# Reshaping a nanobody against a bacterial PilZ domain-containing protein

The target is a bacterial PilZ domain-containing protein: MDKKRIAKRITAGYKAEITYEGITYHGVVENLSETGASITLVIQEKERDFIPGKALKLKFEIQPGETLDLNCTIKWSTKLPPHGLINGIGVVIIDPPWKESSNFL

The starting nanobody, numbered sequentially, is: QVQLVESGGGLVQAGGSLRLSCAASGYTEGISVRGWFRQAPGKEREGVAAMSLRLDEALYADSVKGRFTISRDKGKNTVYLQMDSLKPEDTATYYCAATTAPIRGGFETHWGQGTQVTVSS

Predicted starting complex, target first:
Amino acid sequence: MDKKRIAKRITAGYKAEITYEGITYHGVVENLSETGASITLVIQEKERDFIPGKALKLKFEIQPGETLDLNCTIKWSTKLPPHGLINGIGVVIIDPPWKESSNFL
Amino acid sequence: QVQLVESGGGLVQAGGSLRLSCAASGYTEGISVRGWFRQAPGKEREGVAAMSLRLDEALYADSVKGRFTISRDKGKNTVYLQMDSLKPEDTATYYCAATTAPIRGGFETHWGQGTQVTVSS
Repeated sequence: MDKKRIAKRITAGYKAEITYEGITYHGVVENLSETGASITLVIQEKERDFIPGKALKLKFEIQPGETLDLNCTIKWSTKLPPHGLINGIGVVIIDPPWKESSNFL
Repeated sequence: QVQLVESGGGLVQAGGSLRLSCAASGYTEGISVRGWFRQAPGKEREGVAAMSLRLDEALYADSVKGRFTISRDKGKNTVYLQMDSLKPEDTATYYCAATTAPIRGGFETHWGQGTQVTVSS
């Protein structure tokens, strides 16, 4: 019924696999829309930089039995909180368009 | 509108232990990360420990690994920092922090007012 509300209201907290430059990290999709997501990454590597413009793959189970595997581009990244140990990353979803899931219907 | 209140700081001899507490109130549903930071006079604020609430996973600064433990009480919206084997260089003001992930824009970090930890030799 309200597709935009459902997609934009994907409740934060999806445990996710984030693949960046050949390495897979544990992370959390904190919020999700049809076109983007905000992610936190739990990594111990202090020198890993997530560079805007680079590709990132985002994989998580949005509902039981329904896995999204999204190709994304990094829009911004930051340490959380400033001087912190956790990375926050904003991404744009490139494909597949998951709201336009005519492939599901 | 997140409020954070630290407690548990004080004066302790080297080798001793302290446990810091940080109670969160207000709008706590949006908090994704809880952490502890410290700042000694003349130095930059540095991260000490952080925890992803969803993954229930913790990270530590190298200088405190094996000595400090972050934990939480889900029922009280409270995060703790157990500090063991304290050294004079651990002397600092300790701040708790909470990071929210608003639906639009980036992350927002909320800070407590800090609690003093002084480790004497």

Nothing here is measured in a laboratory: structures and effects on binding are all computed predictions.

## CDR2 and CDR3 against the target's strands

What happens with p.Arg54Asn, p.Leu55Ile and p.Pro102Ser? Predicted affinity is lower. In CDR2, Asn54 gains a hydrogen bond to target Glu30, but Ile55 loses leucine's packing against target His26, Gly27 and Val42. In CDR3, Ser102 loses a backbone bond to target Asn31. The starting design remains the parent sequence, the best so far, from which each candidate is made.

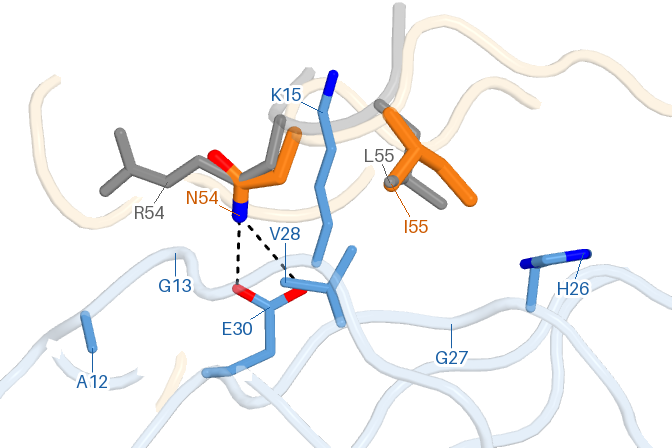
Edits p.Leu55Ile and p.Arg54Asn near target Lys15, Val28 and Glu30, with old side chains gray, new ones orange and target residues blue. In every panel, a dashed line is a polar contact in that particular model; the text counts only contacts that most of the models share.

How do p.Leu55Ala, p.Thr99Val and p.Phe107Leu fare? The modelled interface deteriorates. Ala55 only grazes the target, Val99 leaves target Leu80, and Leu107 misses target Glu30, Ser38 and Trp76, which the phenyl ring reaches. The smaller side chains at 55 and 107 probably cover too little surface.

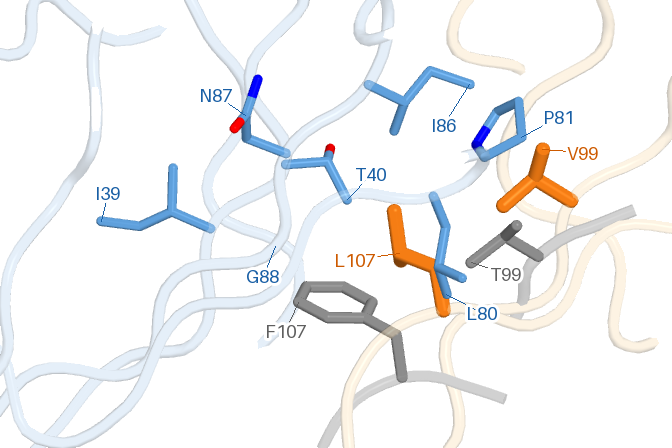
Edits p.Phe107Leu and p.Thr99Val near target Thr40, Leu80 and Gly88.

What about p.Leu55Phe, p.Leu59Phe and p.Gly105Pro? Predicted affinity is far lower. Both original leucines lie against target Val42, where rings might crowd, and proline could constrain CDR3. With no reliable pose for this candidate, these remain guesses.

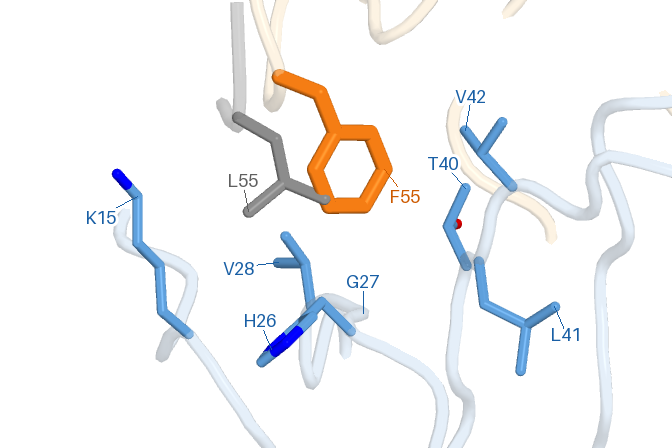
Edit p.Leu55Phe near target His26, Val28 and Val42.

Where do p.Ser52Arg, p.Glu57Ala and p.Pro102Ile lead? The modelled interface deteriorates sharply. The parent's Ser52 just brushes target Val28, Val42 and Ile86, nonpolar neighbours that may not accommodate a long, charged arginine. The new complex is too uncertain to confirm this.

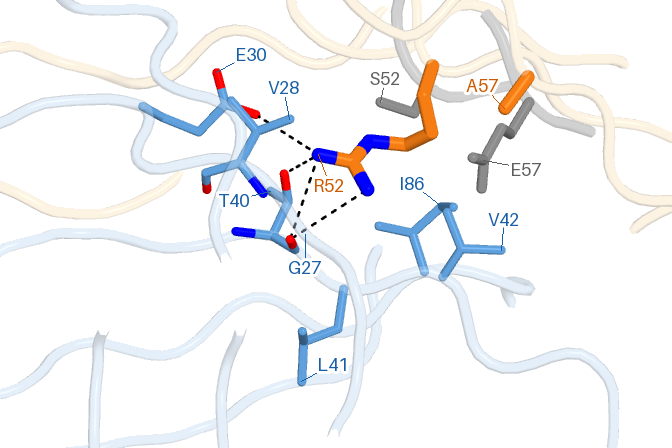
Edits p.Ser52Arg and p.Glu57Ala near target Val28, Val42 and Ile86.

## CDR3 and its surroundings

What follows from p.Glu57Asp, p.Ile103Phe and p.Thr109Asn? Predicted affinity is lower. Phe103 reaches target Arg9, but binder residue 109 leaves target Pro81, Pro102 loses its bond to target Asn31, and Phe107 leaves target Thr40. Fitting the new ring may disturb the rest of CDR3.

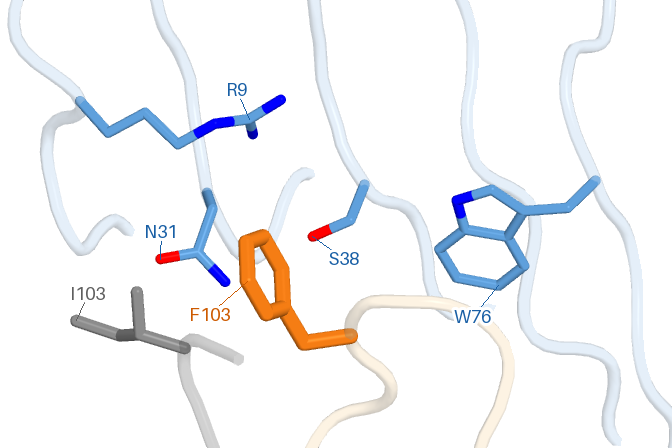
Edit p.Ile103Phe near target Arg9 and Asn31, with the old binder overlaid on the new pose.

And p.Val33Ile, p.Arg54Ser and p.Ala101Leu? Predicted affinity is much lower. In the parent sequence, CDR1's Val33 meets target Ile86, Arg54 meets target Gly13 and Val28, and Ala101 meets target Glu30. No dependable pose emerges to show which change matters.

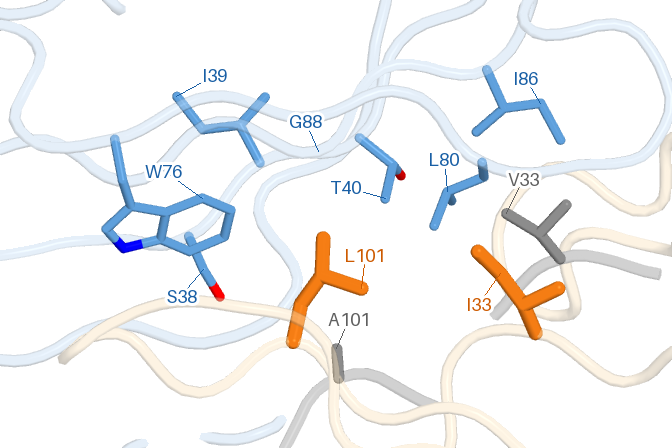
Edits p.Ala101Leu and p.Val33Ile near target Thr40, Trp76 and Ile86.

What do p.Glu57Thr and p.Thr109Asn do together? The modelled interface improves, and both enter the parent sequence. Thr57 makes only light contact, while Asn109 adds target Pro82 to Pro81. Binder Trp111 also reaches that Pro82, and the Gly106 backbone bonds to target Ser38. CDR3 may sit more snugly, although Asn109 also appears in an earlier losing candidate and cannot take sole credit.

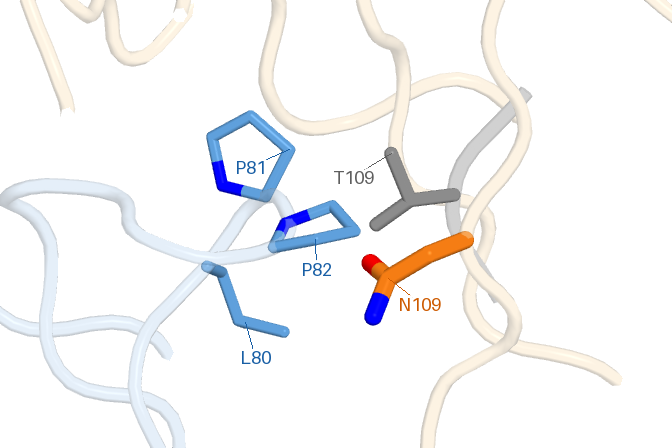
Edit p.Thr109Asn near target Leu80, Pro81 and Pro82.

## Around target Glu30 and Asn31

How does the target receive p.Ser52Gln, p.Pro102Leu and p.Ile103Glu? Predicted affinity is higher, and all three are kept. Where serine scarcely reaches, Gln52 rests against target Val28 and Val42 and hydrogen-bonds to target Glu30 and Thr40. Its length and neutral amide seem suited to this mixed surface. Leu102 retains the backbone bond to target Asn31, and Glu103 adds its own.

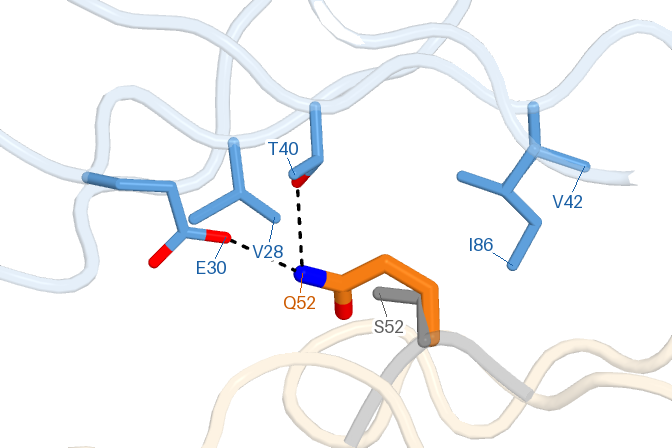
Edit p.Ser52Gln near target Val28, Glu30, Thr40 and Val42.

What comes of p.Ala101Leu, p.Leu102Glu and p.Phe107Leu? The modelled interface deteriorates greatly. The binder shifts: residue 101 moves from target Glu30 to Trp76 and Gly88, Glu102 loses the bond to target Asn31, and Leu107 retains only target Leu80. Bulk at 101 apparently cannot replace the ring at 107.

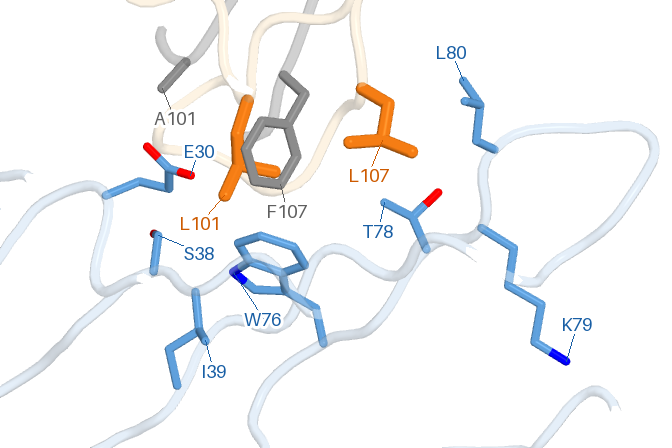
Edits p.Phe107Leu and p.Ala101Leu near target Trp76 and Leu80, with the old binder overlaid on the new pose.

What would you expect of p.Ser32Asp, p.Ala50Ile and p.Leu59Ile? Predicted affinity is far lower. Asp32 in CDR1 puts a negative charge beside target Glu30, probably causing repulsion that serine avoids. Meanwhile Ile50 loses target Leu85, and Ile59 abandons target Val42, Ile43 and Gln44 for His83 and Ile86.

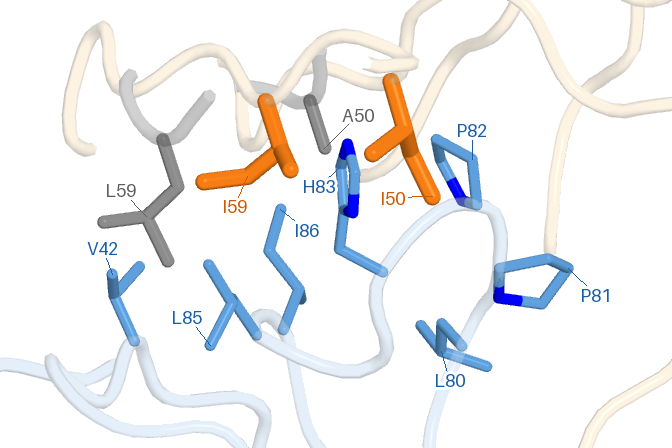
Edits p.Leu59Ile and p.Ala50Ile near target Val42, His83 and Ile86.

How about p.Ala97Thr with p.Glu103Gln? The modelled interface deteriorates. Thr97 loosens alanine's contact with target Pro82, and Gln103 trades the bond to target Asn31 for bonds to target Thr11 and the Arg9 backbone. With CDR2 contacts also rearranging, no single cause stands out.

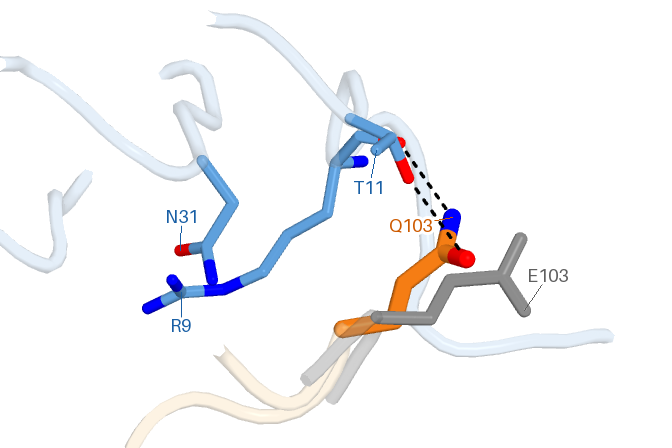
Edit p.Glu103Gln near target Arg9, Thr11 and Asn31.

What is the effect of p.Gly35Ser, p.Ala101Asn and p.Glu103Thr? Predicted affinity is much lower. Ser35 gains target Pro82 and Asn101 stays against target Glu30, but Thr103 loses the bond to target Asn31. Binder Ala50 also leaves target Leu85 and Ile86, a loss of hydrophobic packing that may contribute.

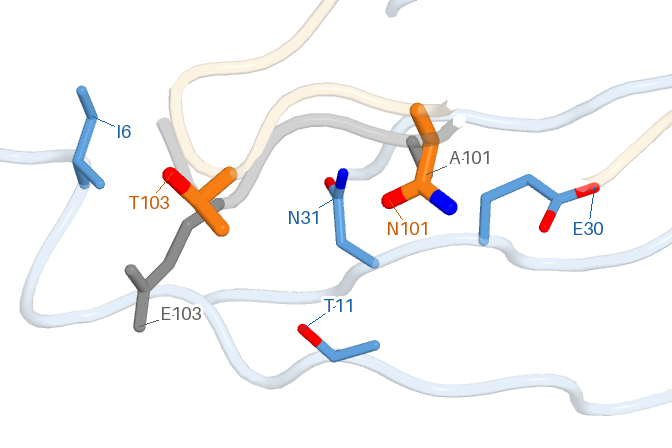
Edits p.Glu103Thr and p.Ala101Asn near target Thr11, Glu30 and Asn31.

Which way do p.Gln52His, p.Arg54Thr and p.Asn109Asp take the design? Toward lower predicted affinity. His52 preserves glutamine's contacts, and Asp109 lies against target Pro81 and Pro82. The shorter Thr54, however, loses arginine's packing and hydrogen bond at the backbone of target Gly13, one plausible cost.

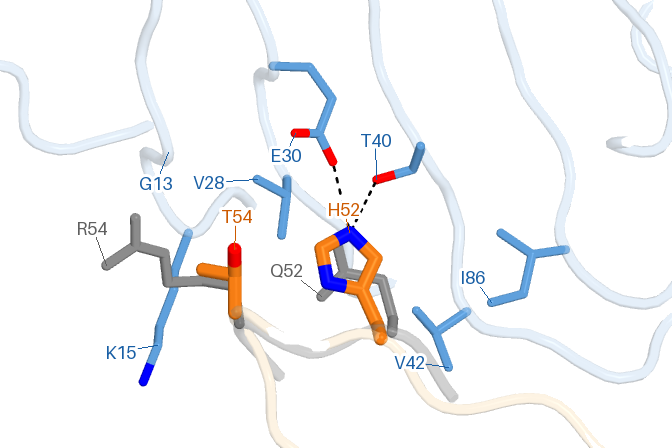
Edits p.Gln52His and p.Arg54Thr near target Gly13, Glu30 and Thr40.

## The target's Leu80–Ile86 loop and neighbouring strands

What changes with p.Leu102Pro and p.Asn109Ser? Predicted affinity is about the same, so the parent sequence stays. Ser109 replaces packing on target Pro81 with a hydrogen bond to its backbone, while binder residues 102 and 103 lose their bonds to target Asn31. Either these changes offset each other or those bonds matter little.

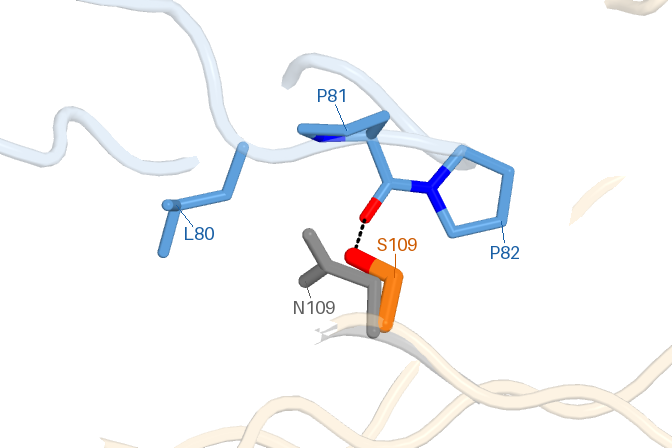
Edit p.Asn109Ser near target Leu80, Pro81 and Pro82.

How does a candidate with p.Ser32Val, p.Ala50Gln and p.Leu59Pro fare? The modelled interface improves, making this the parent sequence. Gln50 keeps alanine's packing against target Leu85 and Ile86 and adds hydrogen bonds to the backbone of target Leu80 and Leu85. Pro59 meets target Val42, Leu85 and Ile86, while Val32 stays against target Glu30. Framework Gly47 gains a backbone-to-backbone bond with target His83. Together, these contacts plausibly secure the loop.

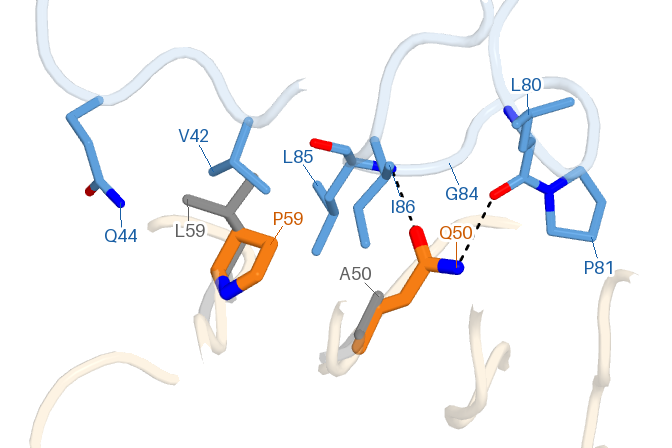
Edits p.Ala50Gln and p.Leu59Pro near target Val42, Leu80, Leu85 and Ile86.

What of p.Leu55Tyr with p.Phe107Ile? Predicted affinity is lower. Tyr55 keeps leucine's packing and bonds to the backbone of target Gly27, but Ile107 loses target Glu30, Ser38 and Thr40. Binder Gln52 and Gly106 also lose their respective bonds to target Glu30 and Ser38, suggesting that the ring at 107 supports its neighbours.

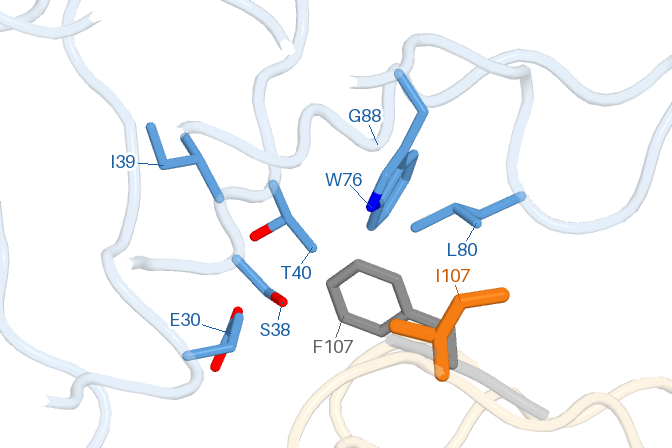
Edit p.Phe107Ile near target Glu30, Ser38, Thr40 and Trp76.

What results from p.Val32His, p.Pro59Ser and p.Gly105His? The modelled interface deteriorates. His32 gains a hydrogen bond to target Glu30, but small, polar Ser59 only skims the hydrophobic patch that proline covers. His105 finds no stable partner, and binder Gly106 loses its bond to target Ser38. These losses appear to outweigh the gain.

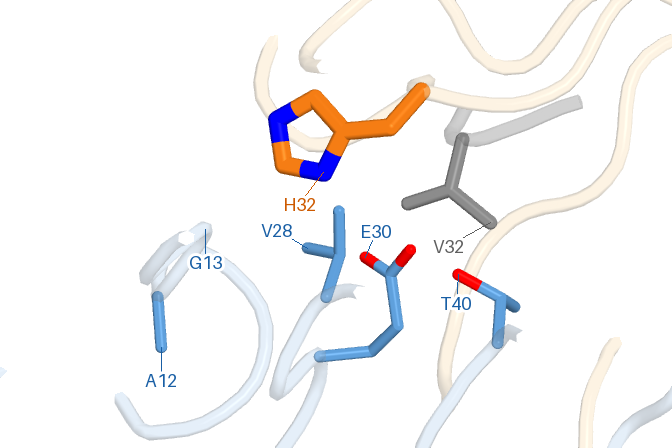
Edit p.Val32His near target Val28, Glu30 and Thr40.

Where do p.Val32Ile, p.Gln50Asn and p.Gly106Ala leave the design? Predicted affinity is lower. Ile32 still meets target Glu30, but the shorter Asn50 keeps the bond to target Leu85 while losing that to Leu80. Ala106 loses the bond to target Ser38, perhaps because it requires glycine's backbone freedom.

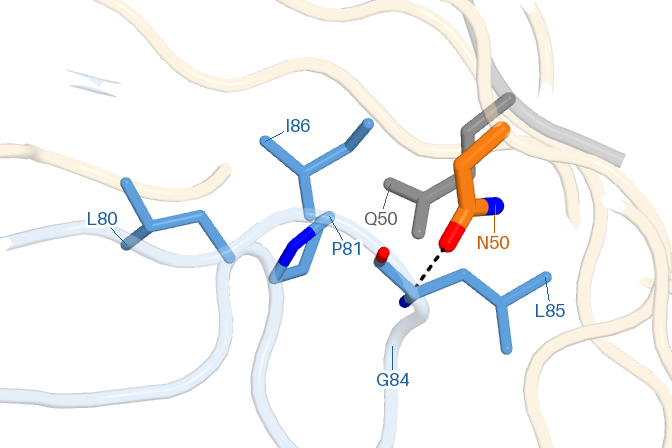
Edit p.Gln50Asn near target Leu80, Leu85 and Ile86.

## The whole interface

The best design carries p.Ser32Val, p.Ala50Gln, p.Ser52Gln, p.Glu57Thr, p.Leu59Pro, p.Pro102Leu, p.Ile103Glu and p.Thr109Asn. Its interface is confidently modelled, and its predicted affinity is far higher than that of the starting nanobody.

Its sequence is: QVQLVESGGGLVQAGGSLRLSCAASGYTEGIVVRGWFRQAPGKEREGVAQMQLRLDTAPYADSVKGRFTISRDKGKNTVYLQMDSLKPEDTATYYCAATTALERGGFENHWGQGTQVTVSS

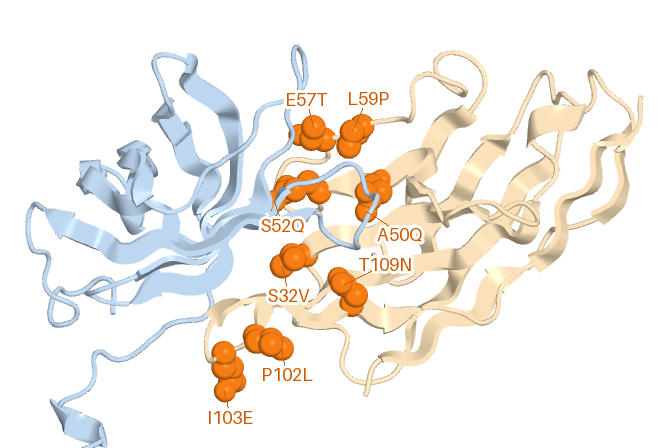
The final complex, with the target pale blue, the binder pale orange and side chains that differ from the start as orange spheres.

What, then, does this target want? Because edits always come in groups, each preference is an inference. In CDR2, the predictions favor long, neutral side chains that both pack and hydrogen-bond: Gln50 at the backbone of target Leu80 and Leu85, and Gln52 at target Glu30 and Thr40. Around them, they favor Arg54 reaching target Gly13, Leu55 against target Val28, and nonpolar Pro59 over target Val42, Leu85 and Ile86.

In CDR3, they favor aromatic Phe107 across the target's strands and Leu80, a small Ala101, and Gly106 bonding to target Ser38. Binder residues 102 and 103 meet target Asn31 through their backbones, so their side-chain needs are less clear, while a small polar residue at 109 suits target Pro81.

The predictions disfavor an acid at binder position 32 beside target Glu30, extra bulk at 101, aliphatic replacements for Phe107, and replacing Gly105 or Gly106. A new hydrogen bond is no guarantee of higher predicted affinity, particularly when existing packing is lost along the way.